User: The target is the toxin RelG from unclassified Bacteroidales, possibly just one domain of it, and the binder is an antibody Fv.

Target sequence: MYNVIFSKKAEKMLNKLPNDYYRLIKRHISSLEQNPRPFGYCKLVGSDDKYRIRTGDYRVVYSIKDDVLTVKVIKIDHRSEVYRV

Starting binder: VH: EVQLQESGPSLVKPSQTLSLTCSVTGDSITSGWWSWIRKFPGNKLEYMGYIDYDGGAYYHPSLKSRISITRDTSKNQHYLQLSSVTTEDTATYYCANSQLEYWGEGTLVTVSA VL: DIVLTQSPATLSVTPGDSVSLSCRASQSVNFLLHWYQQKSHESPRLLIKYIEIRASGIPSRFSGSGSGTDFTLSINSVETEDFGMYFCQQQDKVPFTFGGGTKLEIK

Modelled complex:
């Protein structure tokens, strides 16, 4: 079971979300504790260790450290803004 | 805008292999996961399987012995093959993105002697 | 496999009526439950994603709710363009499954 931690940027965005999206995104991110490579995940192009999942109209960018069972949520952006990792 | 289009024969004989192509425009098939779905007469929908961004595939257990989903990244296409077809495989076949937001127009495939 | 049972199979209504369509799962489904509309000779159209979030361009008369095993699609004041088939779909556990559908038809 992986520990999930958040960057300051990701926490800031999470706190700005409407309630329904906040709940949805929190549930999706919490599921990474059991499977950090879920249905629909993709590795980011040009990155060795960054991944994304889509949650509604938002994308969650995260990294996986399998040796210490840790997922770091790097950012949460509206789908059109994820390019800037 | 992502667009998907199915192509292939509309008539297949029993025991043959059904082969369909999904052509994707507006995004790279390596940027997402892609699904095949079919709709039987009588409005029953079946999720057949998917291909992930890296080429790995998942198949519905009832189809696993007969189905193959593959891709050609240089053509931005993915493919469905279903072997040993019977009349029970007569359906409209759709390709879609993994979130099932973008669907092809569908292609009716009839399995008949 | 998670079986999705939709009821009623057919729902006959007059435009302006408000209706609720049921989707019951044989096992608990996390947030990965979606609703689709399919009109004659068209591809399915995503209406509601993740139980309660309207897809882009979907009118506000459509709403979704539920949790666990019980999910509902509500249409407030049905319009003539709303007649057709409605399917629920789960992507929580493989194999992914669709419900049997509810036909919404004019009375």
């Amino acid at each position: 079971m992986y520990n999930v931690i958040f960057s300051k940027k990701a926490e800031k965005m999470l706190n700005k979300l409407p309630n329904d999206y906040y709940r949805l995104i929190k549930r999706h991110i919490s599921s990474l504790e059991q499977n950090p490579r879920p249905f629909g995940y993709c590795k980011l192009v040009g990155s060795d260790d960054k991944y994304r999942i889509r949650t509604g109209d938002y994308r969650v960018v995260y990294s996986i450290k399998d040796d210490v069972l840790t997922v770091k949520v790097i950012k949460i952006d509206h789908r059109s803004e994820v390019y800037r990792v | 805008e992502v667009q998907l289009q199915e192509s292939g024969p509309s008539l297949v004989k029993p025991s043959q292999t059904l082969s369909l192509t999904c052509s994707v425009t507006g995004d790279s098939i390596t940027s997402g996961w892609w699904s095949w779905i079919r709709k039987f007469p009588g409005n029953k929908l079946e999720y057949m399987g998917y291909i992930d961004y890296d080429g790995g595939a998942y198949y519905h257990p009832s189809l696993k012995s007969r189905i193959s989903i593959t891709r050609d990244t240089s053509k931005n296409q993915h493919y469905l093959q279903l072997s040993s077809v019977t009349t029970e495989d007569t359906a409209t076949y759709y390709c879609a993105n993994s979130q099932l937001e973008y669907w092809g127009e569908g292609t009716l495939v009839t399995v008949s002697a | 496999d998670i079986v999705l049972t939709q009821s009623p199979a057919t729902l006959s209504v007059t435009p302006g009526d408000s209706v609720s369509l049921s989707c019951r799962a044989s096992q608990s489904v996390n947030f990965l439950l979606h609703w689709y509309q399919q009109k004659s000779h068209e591809s399915p159209r995503l209406l509601i994603k993740y139980i309660e979030i309207r897809a882009s361009g979907i009118p506000s008369r459509f709403s979704g709710s539920g949790s666990g095993t019980d999910f509902t699609l509500s249409i407030n004041s049905v319009e003539t363009e709303d007649f057709g088939m409605y399917f629920c779909q789960q992507q929580d556990k493989v194999p992914f499954t669709f419900g049997g559908g509810t036909k919404l038809e004019i009375k």

Where is the site?

Model: It spans the target's helical residues Asp20 to Ser31, a loop from Phe39 to Lys43, a strand and loop from Arg52 to Asp57, and Arg79. Numbering is sequential along each chain, with no antibody scheme applied. All structures and binding outcomes here are computed, not measured.

User: Each round is judged against the reference, the best design so far. In what direction, if any, would heavy-chain W33T move predicted binding?

Model: Sharply downward. Trp33, in CDR-H1, lies against the target's Phe39, Gly40 and Tyr41 and hydrogen-bonds to the Tyr41 backbone. With threonine, no reliable pose emerges, suggesting that this starting design depends on the large ring.

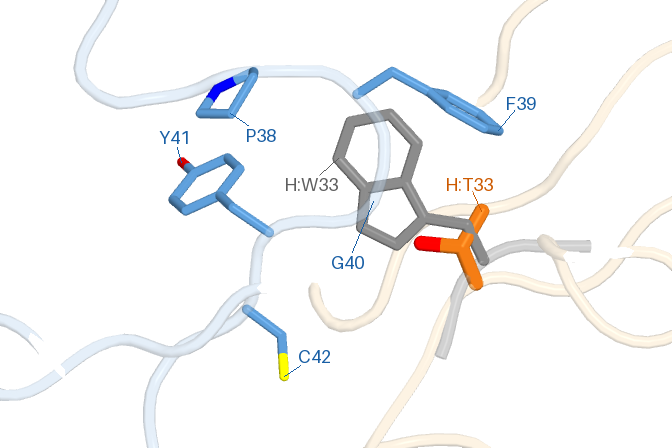
Heavy-chain W33T beside target Phe39, Gly40 and Tyr41, with the old side chain gray, the new one orange and target residues blue. Here and below, any dashes link polar atoms that lie close in one sampled model; the discussion ignores those that don't recur across predictions.

User: Would you expect heavy-chain W33A and E101L with light-chain F96L to loosen the hold?

Model: Yes, the predicted hold loosens greatly, and the pose becomes uncertain. The swaps remove the Trp33 ring, Glu101's salt bridges to target Arg54 and Arg79, and the Phe96 ring against target Phe39. Any of these losses could matter.

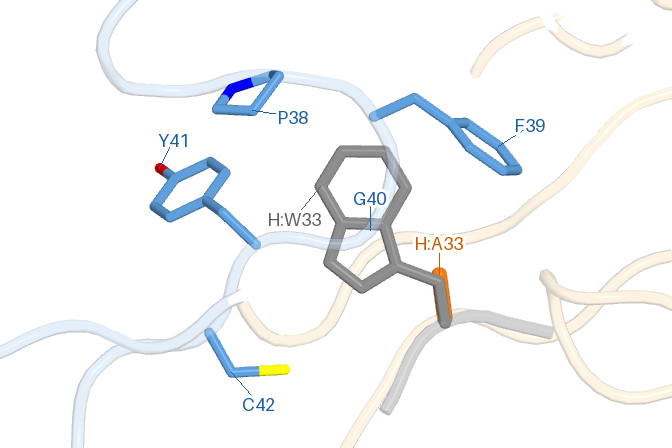
Heavy-chain W33A, overlaid on the earlier pose, near target Phe39, Gly40 and Tyr41.

User: How should light-chain Y50N rank against the reference?

Model: Far below it in predicted binding. Tyr50, in CDR-L2, rests on target Leu24 and Gly56. Asparagine is shorter and more polar, probably a poor cover for that leucine, and the variant has no dependable pose.

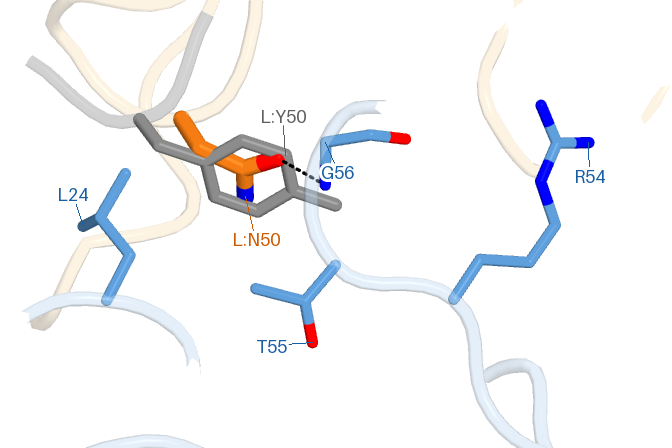
Light-chain Y50N near target Leu24 and Gly56.

User: Which binds more tightly, the reference or a variant with heavy-chain W33T and Q99D plus light-chain Q91L?

Model: The reference, by a wide predicted margin. In it, Gln99 grazes target Arg54 and Gln91 leans on target Phe39. The variant cannot be placed confidently, but W33T alone already does that, so we learn little about the other swaps.

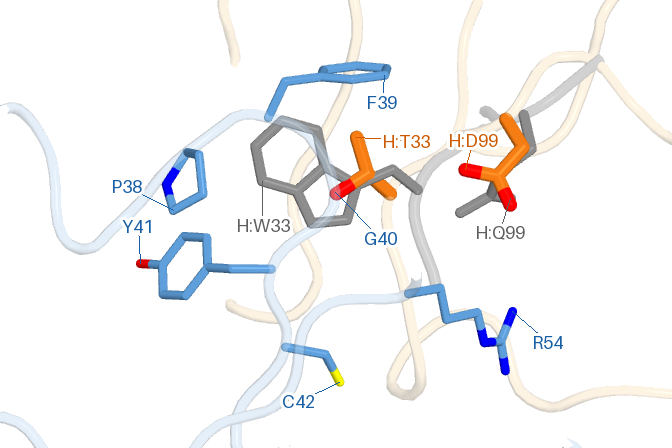
Heavy-chain W33T and Q99D near target Phe39, Tyr41 and Arg54.

User: True or false: light-chain F31A would boost affinity.

Model: False; predicted affinity falls steeply. Phe31, in CDR-L1, spreads across Leu24, Arg27 and His28 on the target's helix. Alanine's methyl presumably cannot cover that surface, and no convincing pose remains.

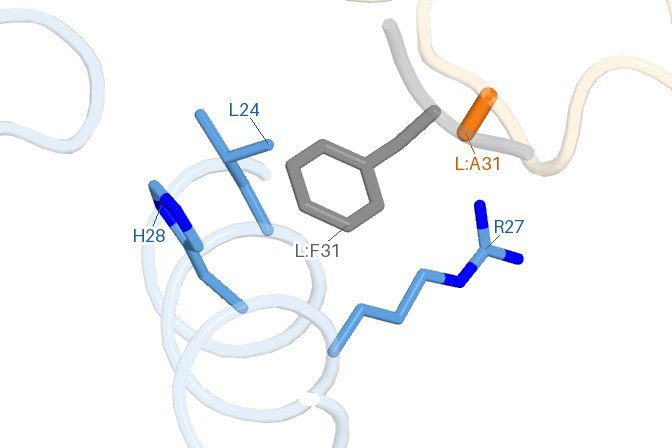
Light-chain F31A, overlaid on the earlier pose, near target Leu24, Arg27 and His28.

User: Which way would heavy-chain G32D, Y53H and Q99E move binding?

Model: Upward in the predictions, making this the new reference. Gly32 only brushes target Cys42, whereas Asp32 forms a salt bridge with target Arg54. Glu99 also settles against that arginine, while heavy-chain Glu101 gives up its bridge to it. In CDR-H2, Tyr53 simply packs along target Tyr41 to Lys43, but His53 hydrogen-bonds to the Tyr41 and Lys43 backbone. Both the charge pairing and the backbone bonding plausibly help, though this round cannot separate them.

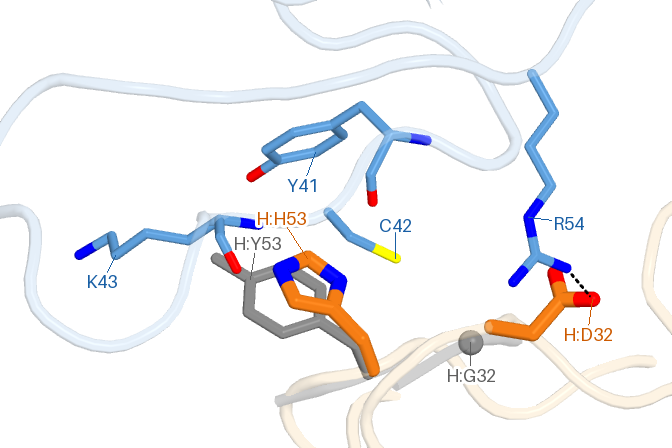
Heavy-chain Y53H and G32D with target Tyr41, Cys42, Lys43 and Arg54.

User: Would you expect heavy-chain S31T to loosen the hold?

Model: No, the predicted hold is about the same, so the reference stays. Serine and threonine both hydrogen-bond to target Arg52 through their backbone, which probably makes the extra methyl unimportant.

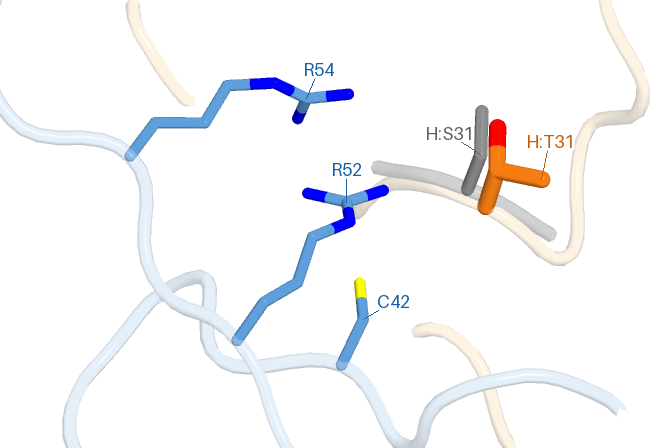
Heavy-chain S31T near target Arg52 and Arg54.

User: Where should light-chain F96Y rank?

Model: Below the reference in predicted binding. Either ring at this CDR-L3 position sits against target Phe39, so the contacts don't explain the drop. The added hydroxyl may be awkward in a nonpolar spot.

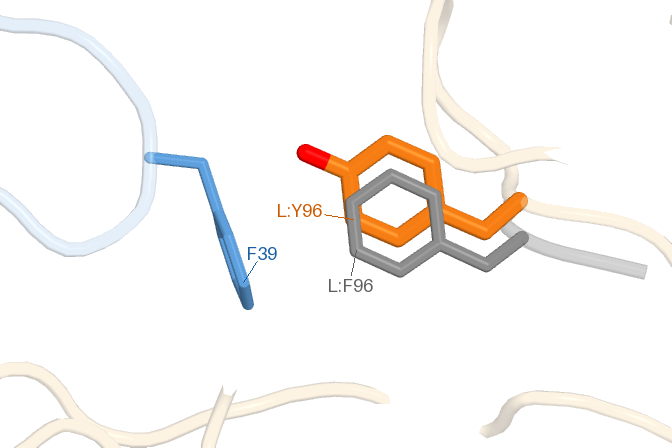
Light-chain F96Y beside target Phe39.

User: Compare the current reference with its heavy-chain W33T variant: which binds more tightly?

Model: The W33T variant is predicted to, and it becomes the reference. Thr33 keeps only the contact with target Phe39, giving up tryptophan's hold on Gly40 and Tyr41, while heavy-chain Glu99 gains a hydrogen bond to the target's Gly56 backbone. The same swap badly hurts the starting design. Perhaps Asp32, His53 and Glu99 now secure this region well enough that a smaller residue lets it settle more favorably.

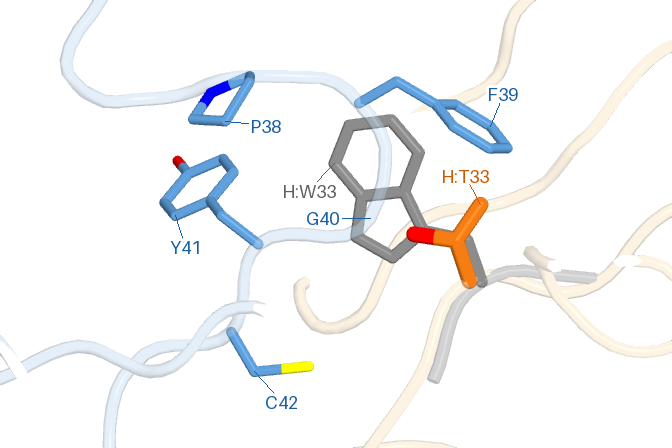
Heavy-chain W33T beside target Phe39, Gly40 and Tyr41.

User: True or false: light-chain Q91L would raise affinity.

Model: False; computed affinity goes down. Gln91, in CDR-L3, now only skims target Phe39, and leucine makes fuller contact. However, heavy-chain Glu99 loses its bond to target Gly56, so the local packing may come at the expense of the wider fit.

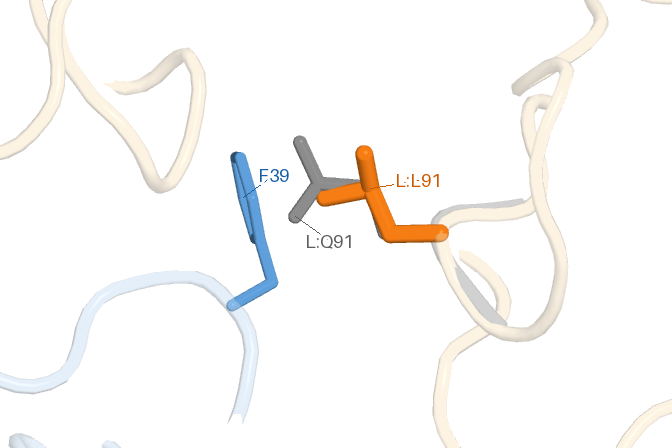
Light-chain Q91L beside target Phe39.

User: In what direction would heavy-chain H53M move binding?

Model: Far downward, as modelled. Methionine still lies along target Tyr41, Cys42 and Lys43 but lacks the ring nitrogens that let histidine bond to their backbone. Elsewhere in the heavy chain, Ser31 loses a backbone bond to target Arg54, Asp32 stops packing against it, and Glu99 releases target Gly56. His53's polar contacts appear to position much of this region.

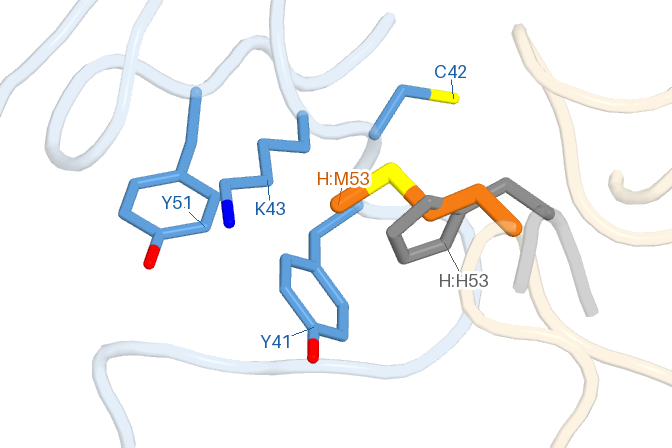
Heavy-chain H53M along target Tyr41, Cys42 and Lys43.

User: Would you expect heavy-chain T33H to weaken the hold?

Model: Yes, it is predicted to loosen. Histidine keeps threonine's contact with target Phe39, reaches Gly40 and bonds to the Gly40 and Tyr41 backbone. Yet heavy-chain Asp32 no longer packs on target Arg54, and Glu99 loses target Gly56. Those losses seem to outweigh both the new bonds and the relief of a like-charge approach between light-chain Lys49 and target Arg79.

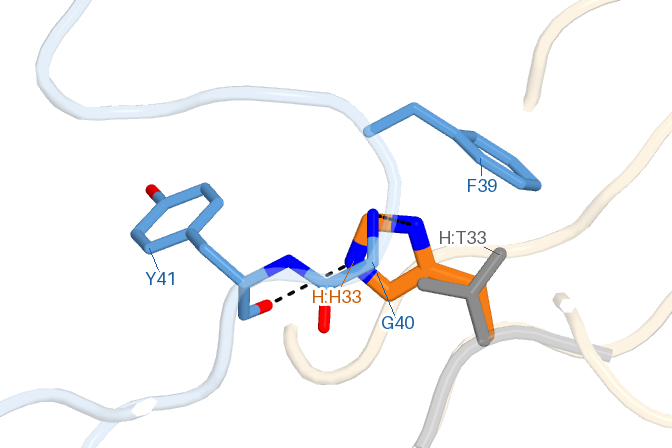
Heavy-chain T33H beside target Phe39, Gly40 and Tyr41.

User: How should heavy-chain Y50W rank?

Model: Level with the reference in the predictions, so Tyr50 stays. Both side chains at this CDR-H2 position rest on target Phe39, and either aromatic face seems adequate.

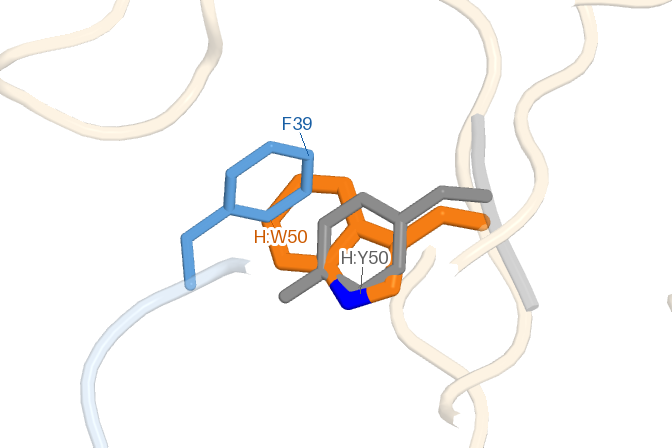
Heavy-chain Y50W beside target Phe39.

User: Which binds more tightly, the reference or heavy-chain S31L combined with light-chain F31Y and I53M?

Model: The reference does, by prediction. Leu31 keeps serine's backbone bonds to target Arg52 and Arg54. Tyr31 retains phenylalanine's packing on the helix and adds hydrogen bonds to target His28. Met53 touches target Asp20 as well as isoleucine's partners, Tyr21 and Leu24. These added contacts don't explain the decline, and no single swap can be blamed.

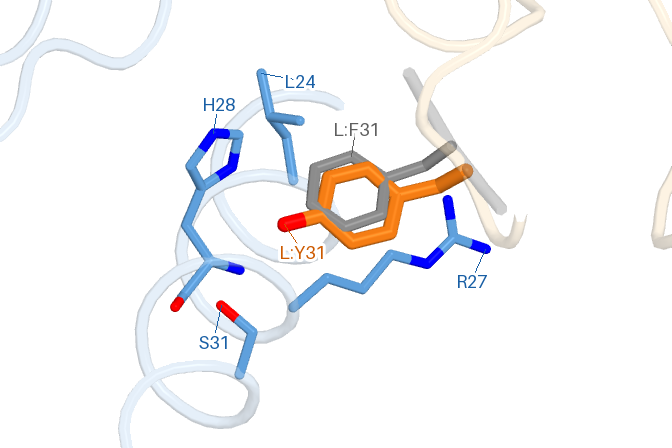
Light-chain F31Y with target Leu24, Arg27 and His28.

User: True or false: light-chain K49R would boost affinity.

Model: True, predicted affinity goes up, and this variant becomes the reference. At this framework position, both lysine and arginine rest on target Gly56, form a salt bridge with Asp57 and sit near the like-charged Arg79. Light-chain Ile53 even loses touch with target Leu24. The contacts leave the gain unexplained, though arginine's broad, flat tip may pair better with the aspartate.

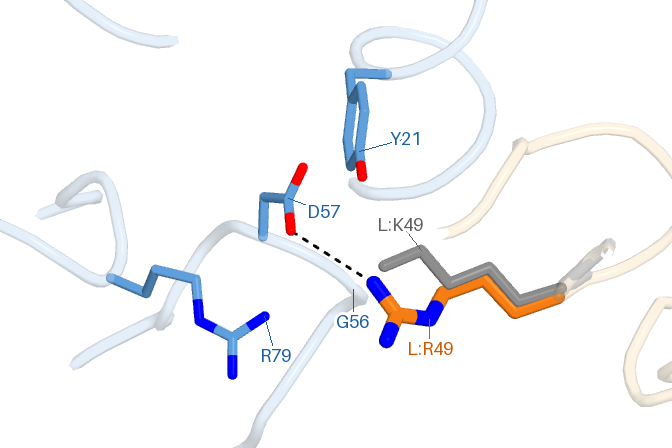
Light-chain K49R near target Gly56, Asp57 and Arg79.

User: Which way would heavy-chain D32K and S98D with light-chain F96L move binding?

Model: Steeply downward in the predictions, with no trustworthy pose. Lys32 puts a positive charge where aspartate pairs with target Arg54. Asp98 brings a charge where serine touches target Phe39, and Leu96 removes a ring from that same patch. Each could plausibly do harm.

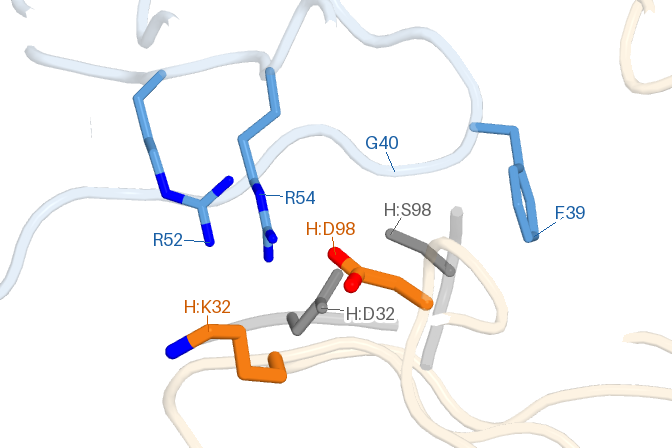
Heavy-chain D32K and S98D near target Phe39, Arg52 and Arg54.

User: Would you expect heavy-chain T33W and S98A with light-chain Q91G to loosen the hold?

Model: Yes, the modelled hold loosens. Trp33 regains its contacts with target Gly40 and Tyr41, Ala98 touches Phe39 as serine does, and Gly91 loses glutamine's slight contact there. Meanwhile, heavy-chain Asp32 and His53 stop packing on target Arg54 and Lys43 respectively, and Glu99 loses its Gly56 bond. This resembles the T33H result and hints at bulk at position 33, though the other swaps may contribute.

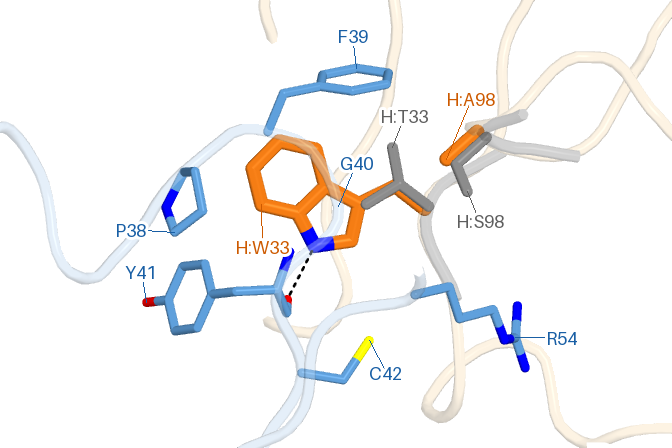
Heavy-chain T33W and S98A near target Phe39, Gly40, Tyr41 and Arg54.

User: How should heavy-chain D27P and D54W with light-chain Y50K rank?

Model: Far below the reference in predicted binding, and without a reliable pose. Proline removes Asp27's salt bridge to target Arg54, while Asp54 has no lasting target contact to lose. Lysine replaces the Tyr50 ring, which now covers target Leu24 and His28. That fits the Y50N result, but the swaps' effects cannot be separated.

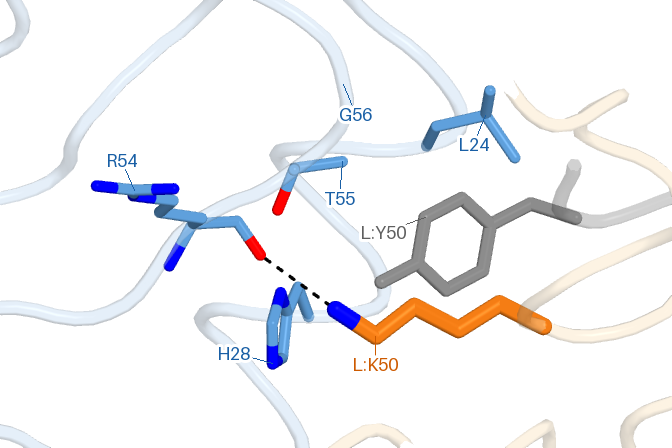
Light-chain Y50K near target Leu24 and His28.

User: Which design comes out best overall?

Model: The one carrying heavy-chain G32D, W33T, Y53H and Q99E with light-chain K49R. It has a confidently modelled interface and is predicted to bind far better than the start.

Final sequence: VH: EVQLQESGPSLVKPSQTLSLTCSVTGDSITSDTWSWIRKFPGNKLEYMGYIDHDGGAYYHPSLKSRISITRDTSKNQHYLQLSSVTTEDTATYYCANSELEYWGEGTLVTVSA VL: DIVLTQSPATLSVTPGDSVSLSCRASQSVNFLLHWYQQKSHESPRLLIRYIEIRASGIPSRFSGSGSGTDFTLSINSVETEDFGMYFCQQQDKVPFTFGGGTKLEIK

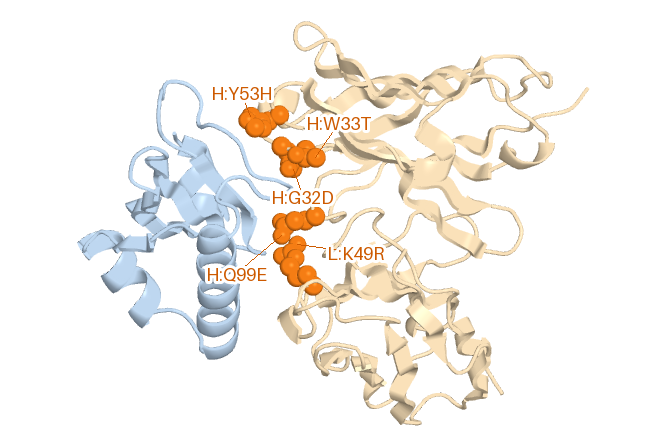
The whole final complex, with the target pale blue, the binder pale orange and side chains that differ from the start as orange spheres.

User: What does this target want from a binder?

Model: The predictions favor acidic side chains around the target's arginines: heavy-chain Asp27, Asp32 and Glu99 at Arg54, heavy-chain Glu101 at Arg79, and light-chain Glu52 at Arg23. Opposite target Asp57, they prefer arginine to lysine at light-chain 49. Along the target's Tyr41 to Lys43 backbone, they favor the hydrogen-bonding histidine at heavy-chain 53.

Aromatic rings suit the rest. Light-chain Phe31 and Tyr50 cover the helix around target Leu24, while target Phe39 takes light-chain Phe96 and either tyrosine or tryptophan at heavy-chain 50. Heavy-chain 33 depends on its neighbors: tryptophan is favored in the starting design, but threonine once Asp32, His53 and Glu99 are present.

The predictions argue against shrinking the rings on the helix, putting methionine at heavy-chain 53, or adding a hydroxyl to light-chain Phe96. They also discourage extra contact near target Phe39 when it costs the heavy chain its fit against target Arg54 or Gly56.